The target was a class I SAM-dependent methyltransferase from Nesterenkonia, an enzyme of the family that transfers methyl groups from S-adenosylmethionine; the sequence may be one domain of it.

Target sequence: MASDDRQLISQWAESLTGCVVDAGCGPGHWTQLLYEIGVDVVGIDMVAEFVESAKERFPSTPFEVGDFRSLPFEDMQLGGILAWYSTIHIPPTEMPAVLDEFVRCLQPGGSLLMGFFSGEHIDKFNHAIAPAYFWPPDQLREELSQRGLSTGRVQTRHDLGSRPHGALWATKSPQKSCQFHTNHQIKGAKAWS

The binder was a minibinder of 85 residues, built from four helices.

Starting design: GKEEIIRVFAKALEVFDRNKDEDEINEELKELIEEVLELLKEFADERGSDEESYYELDIAEDIFYRGSSDSIEEALEILMFLIIR

Modelled complex:
Amino acid sequence: MASDDRQLISQWAESLTGCVVDAGCGPGHWTQLLYEIGVDVVGIDMVAEFVESAKERFPSTPFEVGDFRSLPFEDMQLGGILAWYSTIHIPPTEMPAVLDEFVRCLQPGGSLLMGFFSGEHIDKFNHAIAPAYFWPPDQLREELSQRGLSTGRVQTRHDLGSRPHGALWATKSPQKSCQFHTNHQIKGAKAWS
Amino acid sequence: GKEEIIRVFAKALEVFDRNKDEDEINEELKELIEEVLELLKEFADERGSDEESYYELDIAEDIFYRGSSDSIEEALEILMFLIIR
Repeated sequence: MASDDRQLISQWAESLTGCVVDAGCGPGHWTQLLYEIGVDVVGIDMVAEFVESAKERFPSTPFEVGDFRSLPFEDMQLGGILAWYSTIHIPPTEMPAVLDEFVRCLQPGGSLLMGFFSGEHIDKFNHAIAPAYFWPPDQLREELSQRGLSTGRVQTRHDLGSRPHGALWATKSPQKSCQFHTNHQIKGAKAWS
Repeated sequence: GKEEIIRVFAKALEVFDRNKDEDEINEELKELIEEVLELLKEFADERGSDEESYYELDIAEDIFYRGSSDSIEEALEILMFLIIR
């Protein structure tokens, strides 16, 4: 994996509080990175063989078989979600539901870091083992914005011999909805913190 | 197919981790990686995978056959990208 990606993911994780999920963790290498820097993390992947491998490789790090389309977390339970190239096979018509589930699980001020194939258009291509999709970064950013996730950082990279890479670092809005009960209600500190 | 590639690759990662501190190249690991490479090539041909996938597969194969422990680890990272990403 590129050293730039390790730096970005580590920098992102240092900004977080609370529990973090590595959504679509594969055999666990990013989950392990987060664990090593002290993050309260769990890896989730629907491929049982990868989860079994991850548990054997990293016995102290938590992993579960699961579907990130229906995460086993309560509303607003998570401080962060890492989705590093784990949504690339999601048909564009199904992406809104996946993003809705991520937003549901994130606490106010929680963060999503997505890695994806960037492109000028949403286009399907024949990736090595399954079809995948390019996304325009601005279009994916707009999907996130519609769901209350502000993108603070967009990174793109196109190394020779690789597909164009994109990363979106987004933050869920603080609880500032109608502001009727500002600091007590929205800060959550008095009742739900 | 895809399920077999995933199974063999997951096994290769387990064998790699178990033996990463050993001085000798693990023959089981070598056989598993060769099997992954063969399965990926066959699957890519059958489904008509794109040019970039073939290029990365060729790189992984070249690096793997350099034969050092470091080159095997590097090849596994490229294969992980192809299989998981």

The structures described here were predicted, and the binding outcomes were computed from them; nothing was measured.

In the starting design, helix 1 of the binder ran along target residues Pro27, Val47, Phe50, Ser53, Glu56 and Arg57. Ile6 and Leu13 supplied nonpolar contacts, and Asp17 formed a salt bridge with Arg57. The end of helix 2, the following loop and the start of helix 3 met the target stretch Asn126 to Ala130 largely through hydrogen bonds, while Asp50 formed a salt bridge with Arg163. Helix 4 placed Met80 and Ile84 against Pro27, Phe81 against Phe117, and Leu82 against Ala128. The C-terminal Arg85 lay on Tyr85 of the target.

The first mutant carried A10V + R85Q. Ala10, in helix 1, touched Glu49 of the target; Arg85 lay against Tyr85, and its backbone hydrogen-bonded to His127. All told, the A10V + R85Q variant was predicted to bind the target far more strongly, and both swaps were carried forward. Val10 now reached Phe50 and Ser53, while Gln85 stayed on Tyr85 with its backbone bonded to His89 instead. The larger nonpolar side chain at position 10 probably suited Phe50, though the two swaps were not separated.

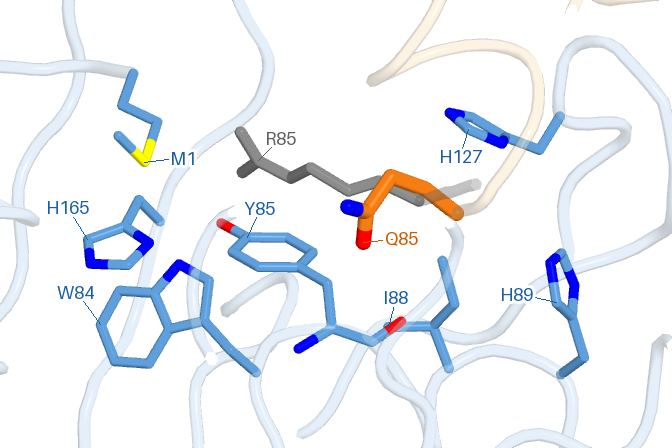
R85Q in close-up, with the old side chain gray, the new one orange and the target's residues, including Tyr85, His89 and His127, blue. Here and below, any dashes link polar atoms that lie close in one sampled model; the text goes by what most predictions agree on, which may be fewer bonds.

The next mutant carried L13Q + S49H. Leu13, in helix 1, touched Pro27 and Arg57 of the target; Ser49, in the loop after helix 2, hydrogen-bonded through its side chain to the backbone of Ala128. L13Q + S49H was predicted to weaken binding to the target greatly, so the best design so far was kept. Gln13 lost Pro27, whereas His49 gained contacts with Asn126, His127 and Ala128. The loss of a nonpolar side chain beside Pro27 may have contributed; the added histidine contacts evidently did not compensate.

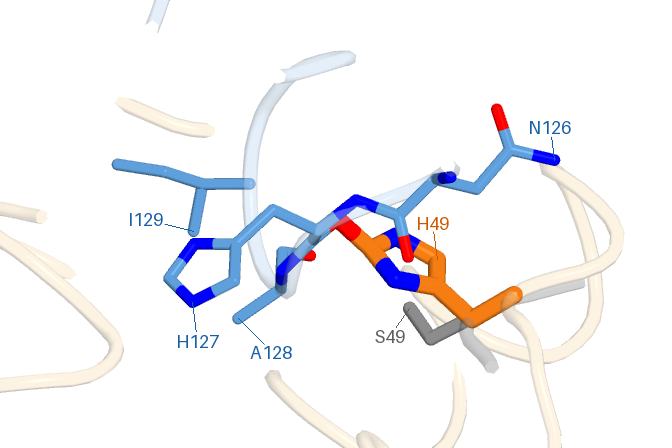
S49H beside target residues Asn126, His127, Ala128 and Ile129.

K2G + I84Y was then applied to the best design so far. Lys2, at the start of helix 1, lay against Ile129 of the target; Ile84, at the end of helix 4, touched Gly26, Pro27 and Phe50. Set against the best design so far, the mutant was predicted to be far inferior in binding, and it was dropped. Gly2 made no steady contact. Tyr84 gained hydrogen bonds to Asp45 and to the backbone of Cys25 and its neighbors, but Ser49 lost its bond to Ala128. A plausible reason is that the bulkier tyrosine disturbed the fit, and more contacts at one position did not mean a better predicted interface.

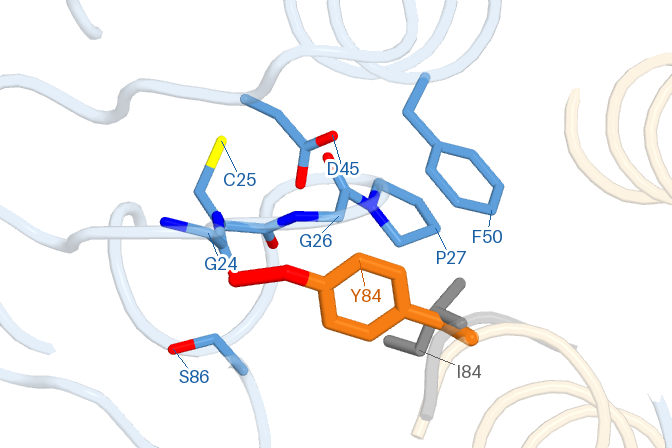
I84Y beside target residues Cys25, Gly26, Pro27, Asp45 and Phe50.

Another mutant combined L13E + I84V. The original Leu13 touched Pro27 and Arg57 of the target, and Ile84 touched Gly26, Pro27 and Phe50. As a result of L13E + I84V, affinity was predicted to decrease, and the best design so far stood. Glu13 formed a salt bridge with Arg57 but left Pro27; Val84 kept Pro27 and Phe50 but not Gly26. Both swaps reduced nonpolar contact near Pro27, which may have outweighed the new charge pair.

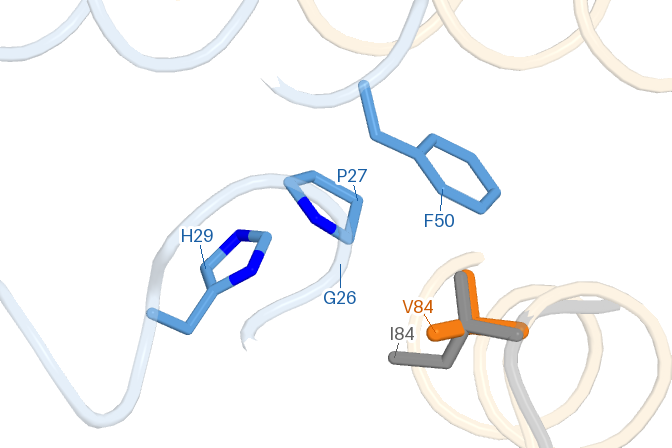
I84V beside target residues Gly26, Pro27, His29 and Phe50.

L40D + Q85R came next. Leu40, in helix 2, lay against Ile129 of the target; Gln85 rested on Tyr85, with its backbone bonded to His89. In comparison to the best design so far, the binder carrying L40D + Q85R showed a large predicted loss of affinity and was not carried forward. Asp40 had only marginal contact with Ala128 and Ile129. Arg85 added side-chain hydrogen bonds to the backbone of Gly24 and Trp84, while Asp50 and Ser53 lost bonds to Asn126 and Ala128. A charged aspartate was probably a poor replacement for leucine beside nonpolar Ile129.

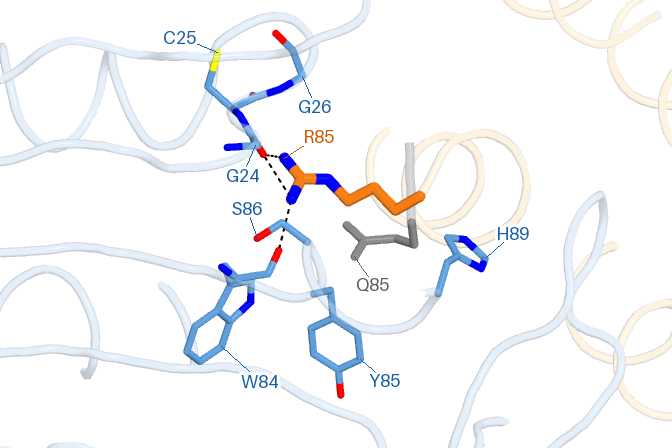
Q85R beside target residues Gly24, Trp84, Tyr85 and His89.

The following mutant carried R47I + G48N + L82Q. Arg47, at the end of helix 2, hydrogen-bonded to the backbone of His127 and lay against Ile129 and Ala130 of the target. Gly48 made a backbone hydrogen bond to Asn126, and Leu82, in helix 4, touched Ala128. The predicted effect of the three swaps on binding was strongly unfavorable, and the best design so far was retained. Ile47 kept only Ile129, Asn48 kept the backbone bond, and Gln82 gained a hydrogen bond to His127. Isoleucine cannot replace arginine's side-chain hydrogen bonding, a likely part of the loss, but the swaps were not tested apart.

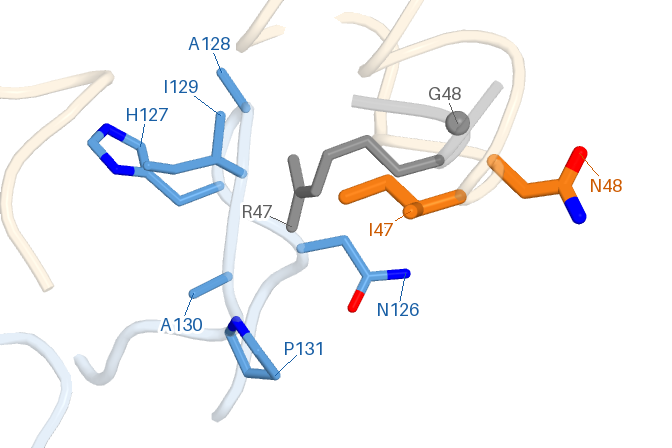
R47I and G48N beside target residues Asn126, His127, Ala128, Ile129 and Ala130.

K2D + Q85R returned to two positions already seen. Lys2 lay against Ile129 of the target, and Gln85 against Tyr85, with its backbone bonded to His89. All told, the K2D + Q85R variant was predicted to bind the target more weakly, and it was set aside. Asp2 kept only a trace of the Ile129 contact. Arg85 gained Trp84 and a backbone bond to His127, but Ser49 lost Ala128 and Glu77 lost a bond to Met1. The shorter side chain at position 2 offered less to Ile129, which may have mattered.

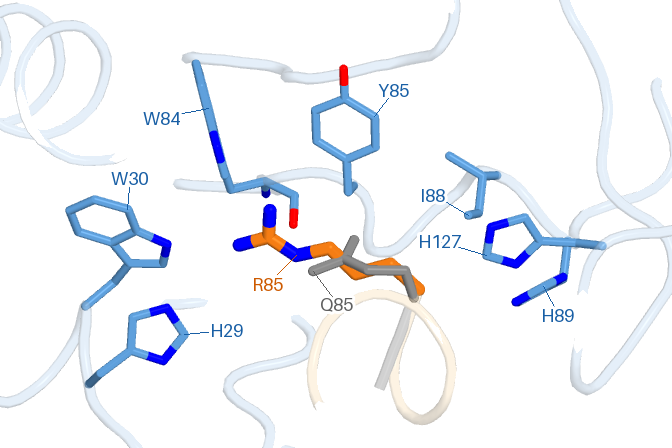
Q85R beside target residues Trp84, Tyr85, His89 and His127.

The next mutant carried D17A + D50M. Asp17, in helix 1, formed a salt bridge with Arg57 of the target. Asp50, in the loop before helix 3, formed one with Arg163 and also paired with Asn126, backbone to backbone. D17A + D50M was predicted to weaken binding to the target greatly, leaving the best design so far unchanged. The modelling settled on no reliable placement, so new contacts could not be read. Both swaps removed a negative charge that had faced an arginine, a likely reason for the loss.

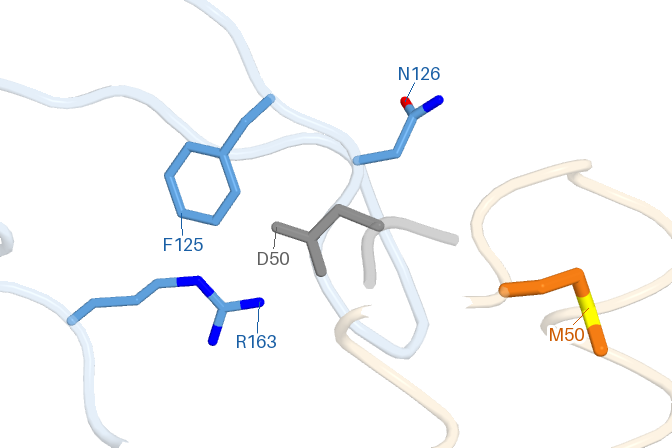
D50M, with the variant laid onto the earlier design's pose, beside target residues Phe125, Asn126 and Arg163.

I59K + F81D was tried next. Ile59, in helix 3, had no steady contact with the target; Phe81, in helix 4, lay against Tyr85 and Phe117. Set against the best design so far, this mutant was predicted to be superior in binding, and both swaps were carried forward. Lys59 still touched nothing steadily, and Asp81 made only slight contact with His127. The contacts do not explain the gain, since an aromatic contact was lost and little replaced it.

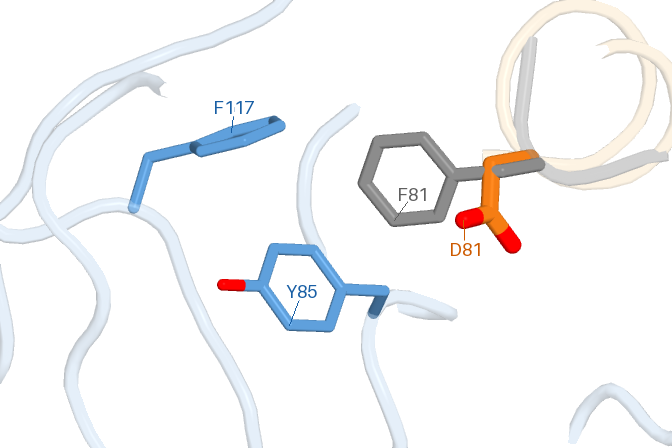
F81D beside target residues Tyr85 and Phe117.

On this updated design, E3Q + E52V was tested. Glu3, in helix 1, had no steady contact; Glu52, in helix 3, lay against Arg163 of the target. As a result of E3Q + E52V, affinity was predicted to decrease greatly, and the mutant was rejected. No dependable placement emerged from the model, so the contacts offer no explanation.

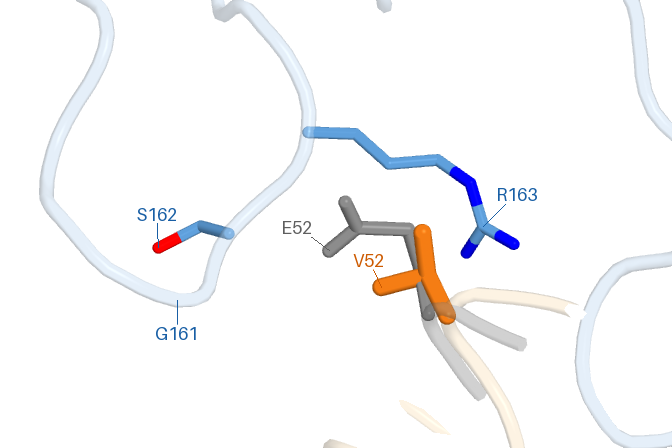
E52V beside target residues Gly161, Ser162 and Arg163.

The next mutant combined D17R + I83W + Q85Y. Asp17 held its salt bridge with Arg57 of the target, Ile83 in helix 4 made slight contact with Phe50 and Ile129, and Gln85 lay on Tyr85. In comparison to the best design so far, the binder carrying D17R + I83W + Q85Y showed a large predicted loss of affinity and was discarded. Again the binder could not be placed with confidence. D17R set a positive charge where a negative one had met Arg57, and the resulting repulsion is a plausible contributor.

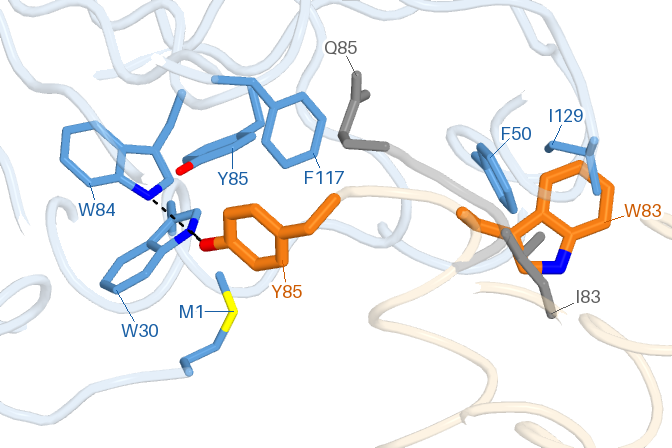
I83W and Q85Y beside target residues Phe50, Trp84, Tyr85, Phe117 and Ile129.

E56Q + Q85M followed. Glu56, in helix 3, formed a salt bridge with Arg163 of the target, and Gln85 lay on Tyr85. The predicted effect of E56Q + Q85M on binding was about null, and the swaps were not carried forward. Gln56 hydrogen-bonded to the backbone of Gly161 instead. Met85 stayed on Tyr85, with backbone bonds to His89 and His127. New contacts may have offset the lost charge pair.

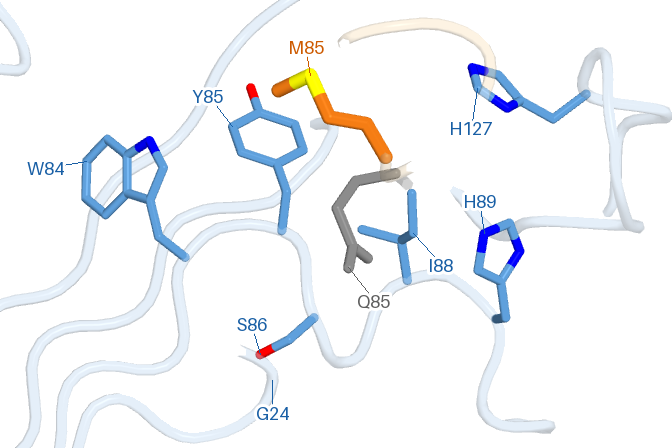
Q85M beside target residues Trp84, Tyr85, His89 and His127.

R18K + F43H + A44M was then introduced. Arg18, in helix 1, and Ala44, in helix 2, had no steady contact with the target, while Phe43, in helix 2, lay against Ile129. All told, the R18K + F43H + A44M variant was predicted to bind the target more strongly, and all three swaps were carried forward. Lys18 formed a salt bridge with Glu56, His43 kept Ile129 and hydrogen-bonded to its backbone, and Met44 reached Ala128. The added charge pairing, hydrogen bonding and nonpolar contact probably helped together; their shares are unknown.

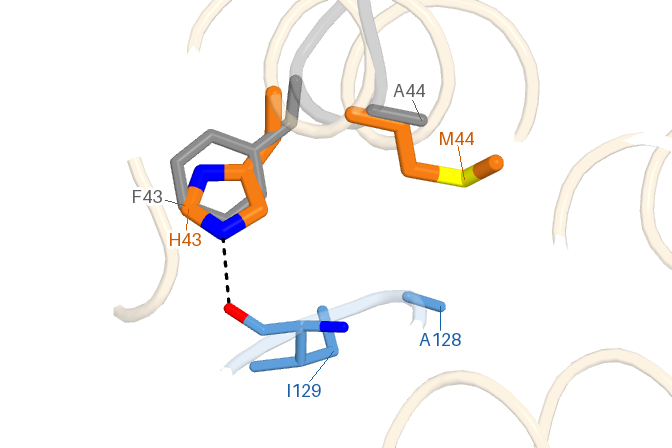
F43H and A44M beside target residues Ala128 and Ile129.

The next mutant carried H43P + E52I + E56Q. His43 touched Ile129 of the target and hydrogen-bonded to its backbone, Glu52 lay against Arg163, and Glu56 had slight contact with Gly161 and Ser162. H43P + E52I + E56Q was predicted to weaken binding to the target, and the best design so far was kept. Pro43 made no steady contact, Ile52 touched Ser162 and Arg163, and Gln56 remained marginal. Loss of the histidine's hydrogen bond and contact at Ile129 is a likely contributor.

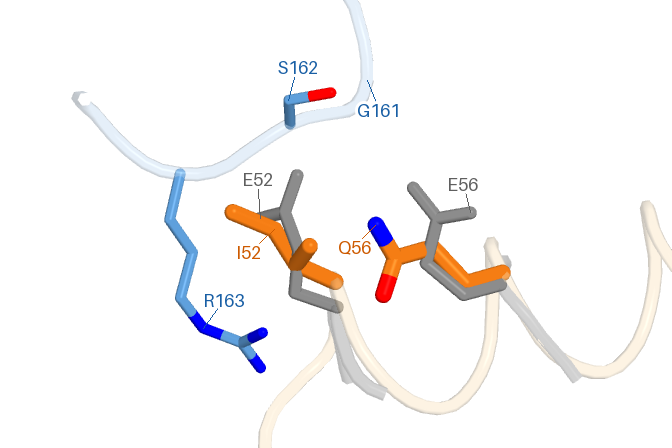
E52I and E56Q beside target residues Gly161, Ser162 and Arg163.

E52V + Y54F came next. Glu52 lay against Arg163 of the target; Tyr54, also in helix 3, had no steady contact. Set against the best design so far, this mutant was predicted to be nearly indistinguishable in binding, and it was not adopted. Val52 still touched Arg163, and Phe54 touched nothing steadily. The preserved contact fits the small effect.

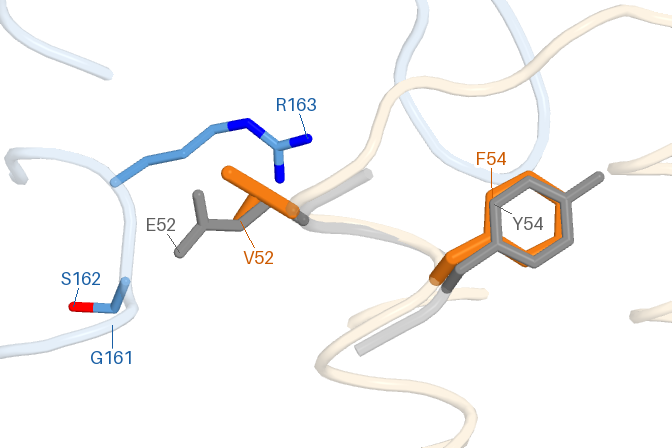
E52V and Y54F beside target residues Gly161, Ser162 and Arg163.

I5V + S53G was then tried. Ile5, in helix 1, had slight contact with Ile129 of the target; Ser53, in helix 3, hydrogen-bonded to Arg163 and to the backbone of Ala128. As a result of I5V + S53G, affinity was predicted to decrease, and the mutant was dropped. Val5 touched Ile129 more firmly, but Gly53 had only slight contact with Arg163, and Ser49 shifted its bonding to Asn126. Glycine has no side chain to form the lost hydrogen bonds, which probably contributed.

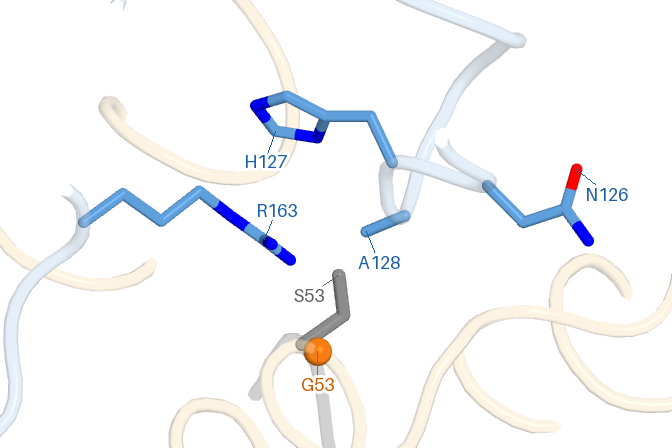
S53G beside target residues Asn126, His127, Ala128 and Arg163.

The last mutant carried E42S + F64Y. Neither Glu42, in helix 2, nor Phe64, in helix 3, had steady contact with the target. In comparison to the best design so far, the binder carrying E42S + F64Y showed about the same predicted affinity, and the swaps were not adopted. Ser42 and Tyr64 also lacked steady contacts, consistent with the small effect.

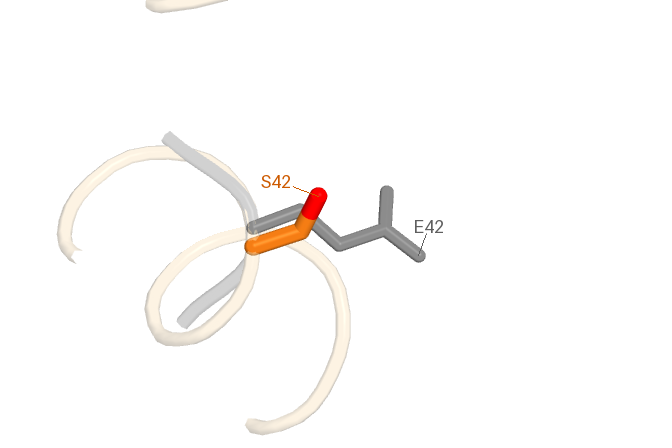
E42S in close-up, with no target residue near enough to be drawn.

The overall best was therefore the R18K + F43H + A44M mutant, which also retained A10V, R85Q, I59K and F81D. It was predicted to bind far more strongly than the starting design.

Final design: GKEEIIRVFVKALEVFDKNKDEDEINEELKELIEEVLELLKEHMDERGSDEESYYELDKAEDIFYRGSSDSIEEALEILMDLIIQ

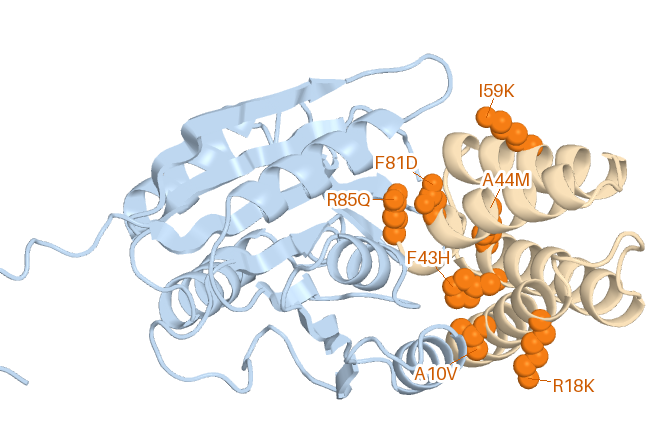
The whole final complex, with the target pale blue, the binder pale orange and the side chains that differ from the start shown as orange spheres.

For this target, the predictions favored a nonpolar face on helix 1 and the end of helix 4. Ile6, Val10, Leu13 and Ile84 of the binder met the target's Pro27, Val47 and Phe50. Polar or charged swaps at position 13, and either a larger or a smaller side chain at position 84, appeared only in mutants predicted to be worse, though always with other changes. Asp17 should stay negative to face Arg57, and Asp50 is best kept opposite Arg163; every mutant that altered either was predicted to be far worse, again in combination.

Around Asn126 to Ala130, the predictions favored side chains that hydrogen-bond to the target's backbone: Arg47, Ser49, Ser53 and His43, with Gly48 contributing through its own backbone. Leu40, Met44 and Leu82 added nonpolar contact with Ala128 or Ile129. Lys2 also served Ile129, and its glycine and aspartate replacements both came in weaker mutants. Proline at position 43 and glycine at position 53 are best avoided, with the same caution about combined swaps.

Other positions looked more forgiving. Valine at position 52 occurred once in a far weaker mutant and once in a nearly unchanged one, so glutamate there did not appear essential. At position 85, glutamine was favored and methionine appeared tolerated, while arginine brought extra contacts without a predicted gain. The benefit that came with Asp81 remains unexplained. Taken together, the predictions favored matching charge and polarity to each patch and preserving the existing hydrogen bonds over simply adding contacts.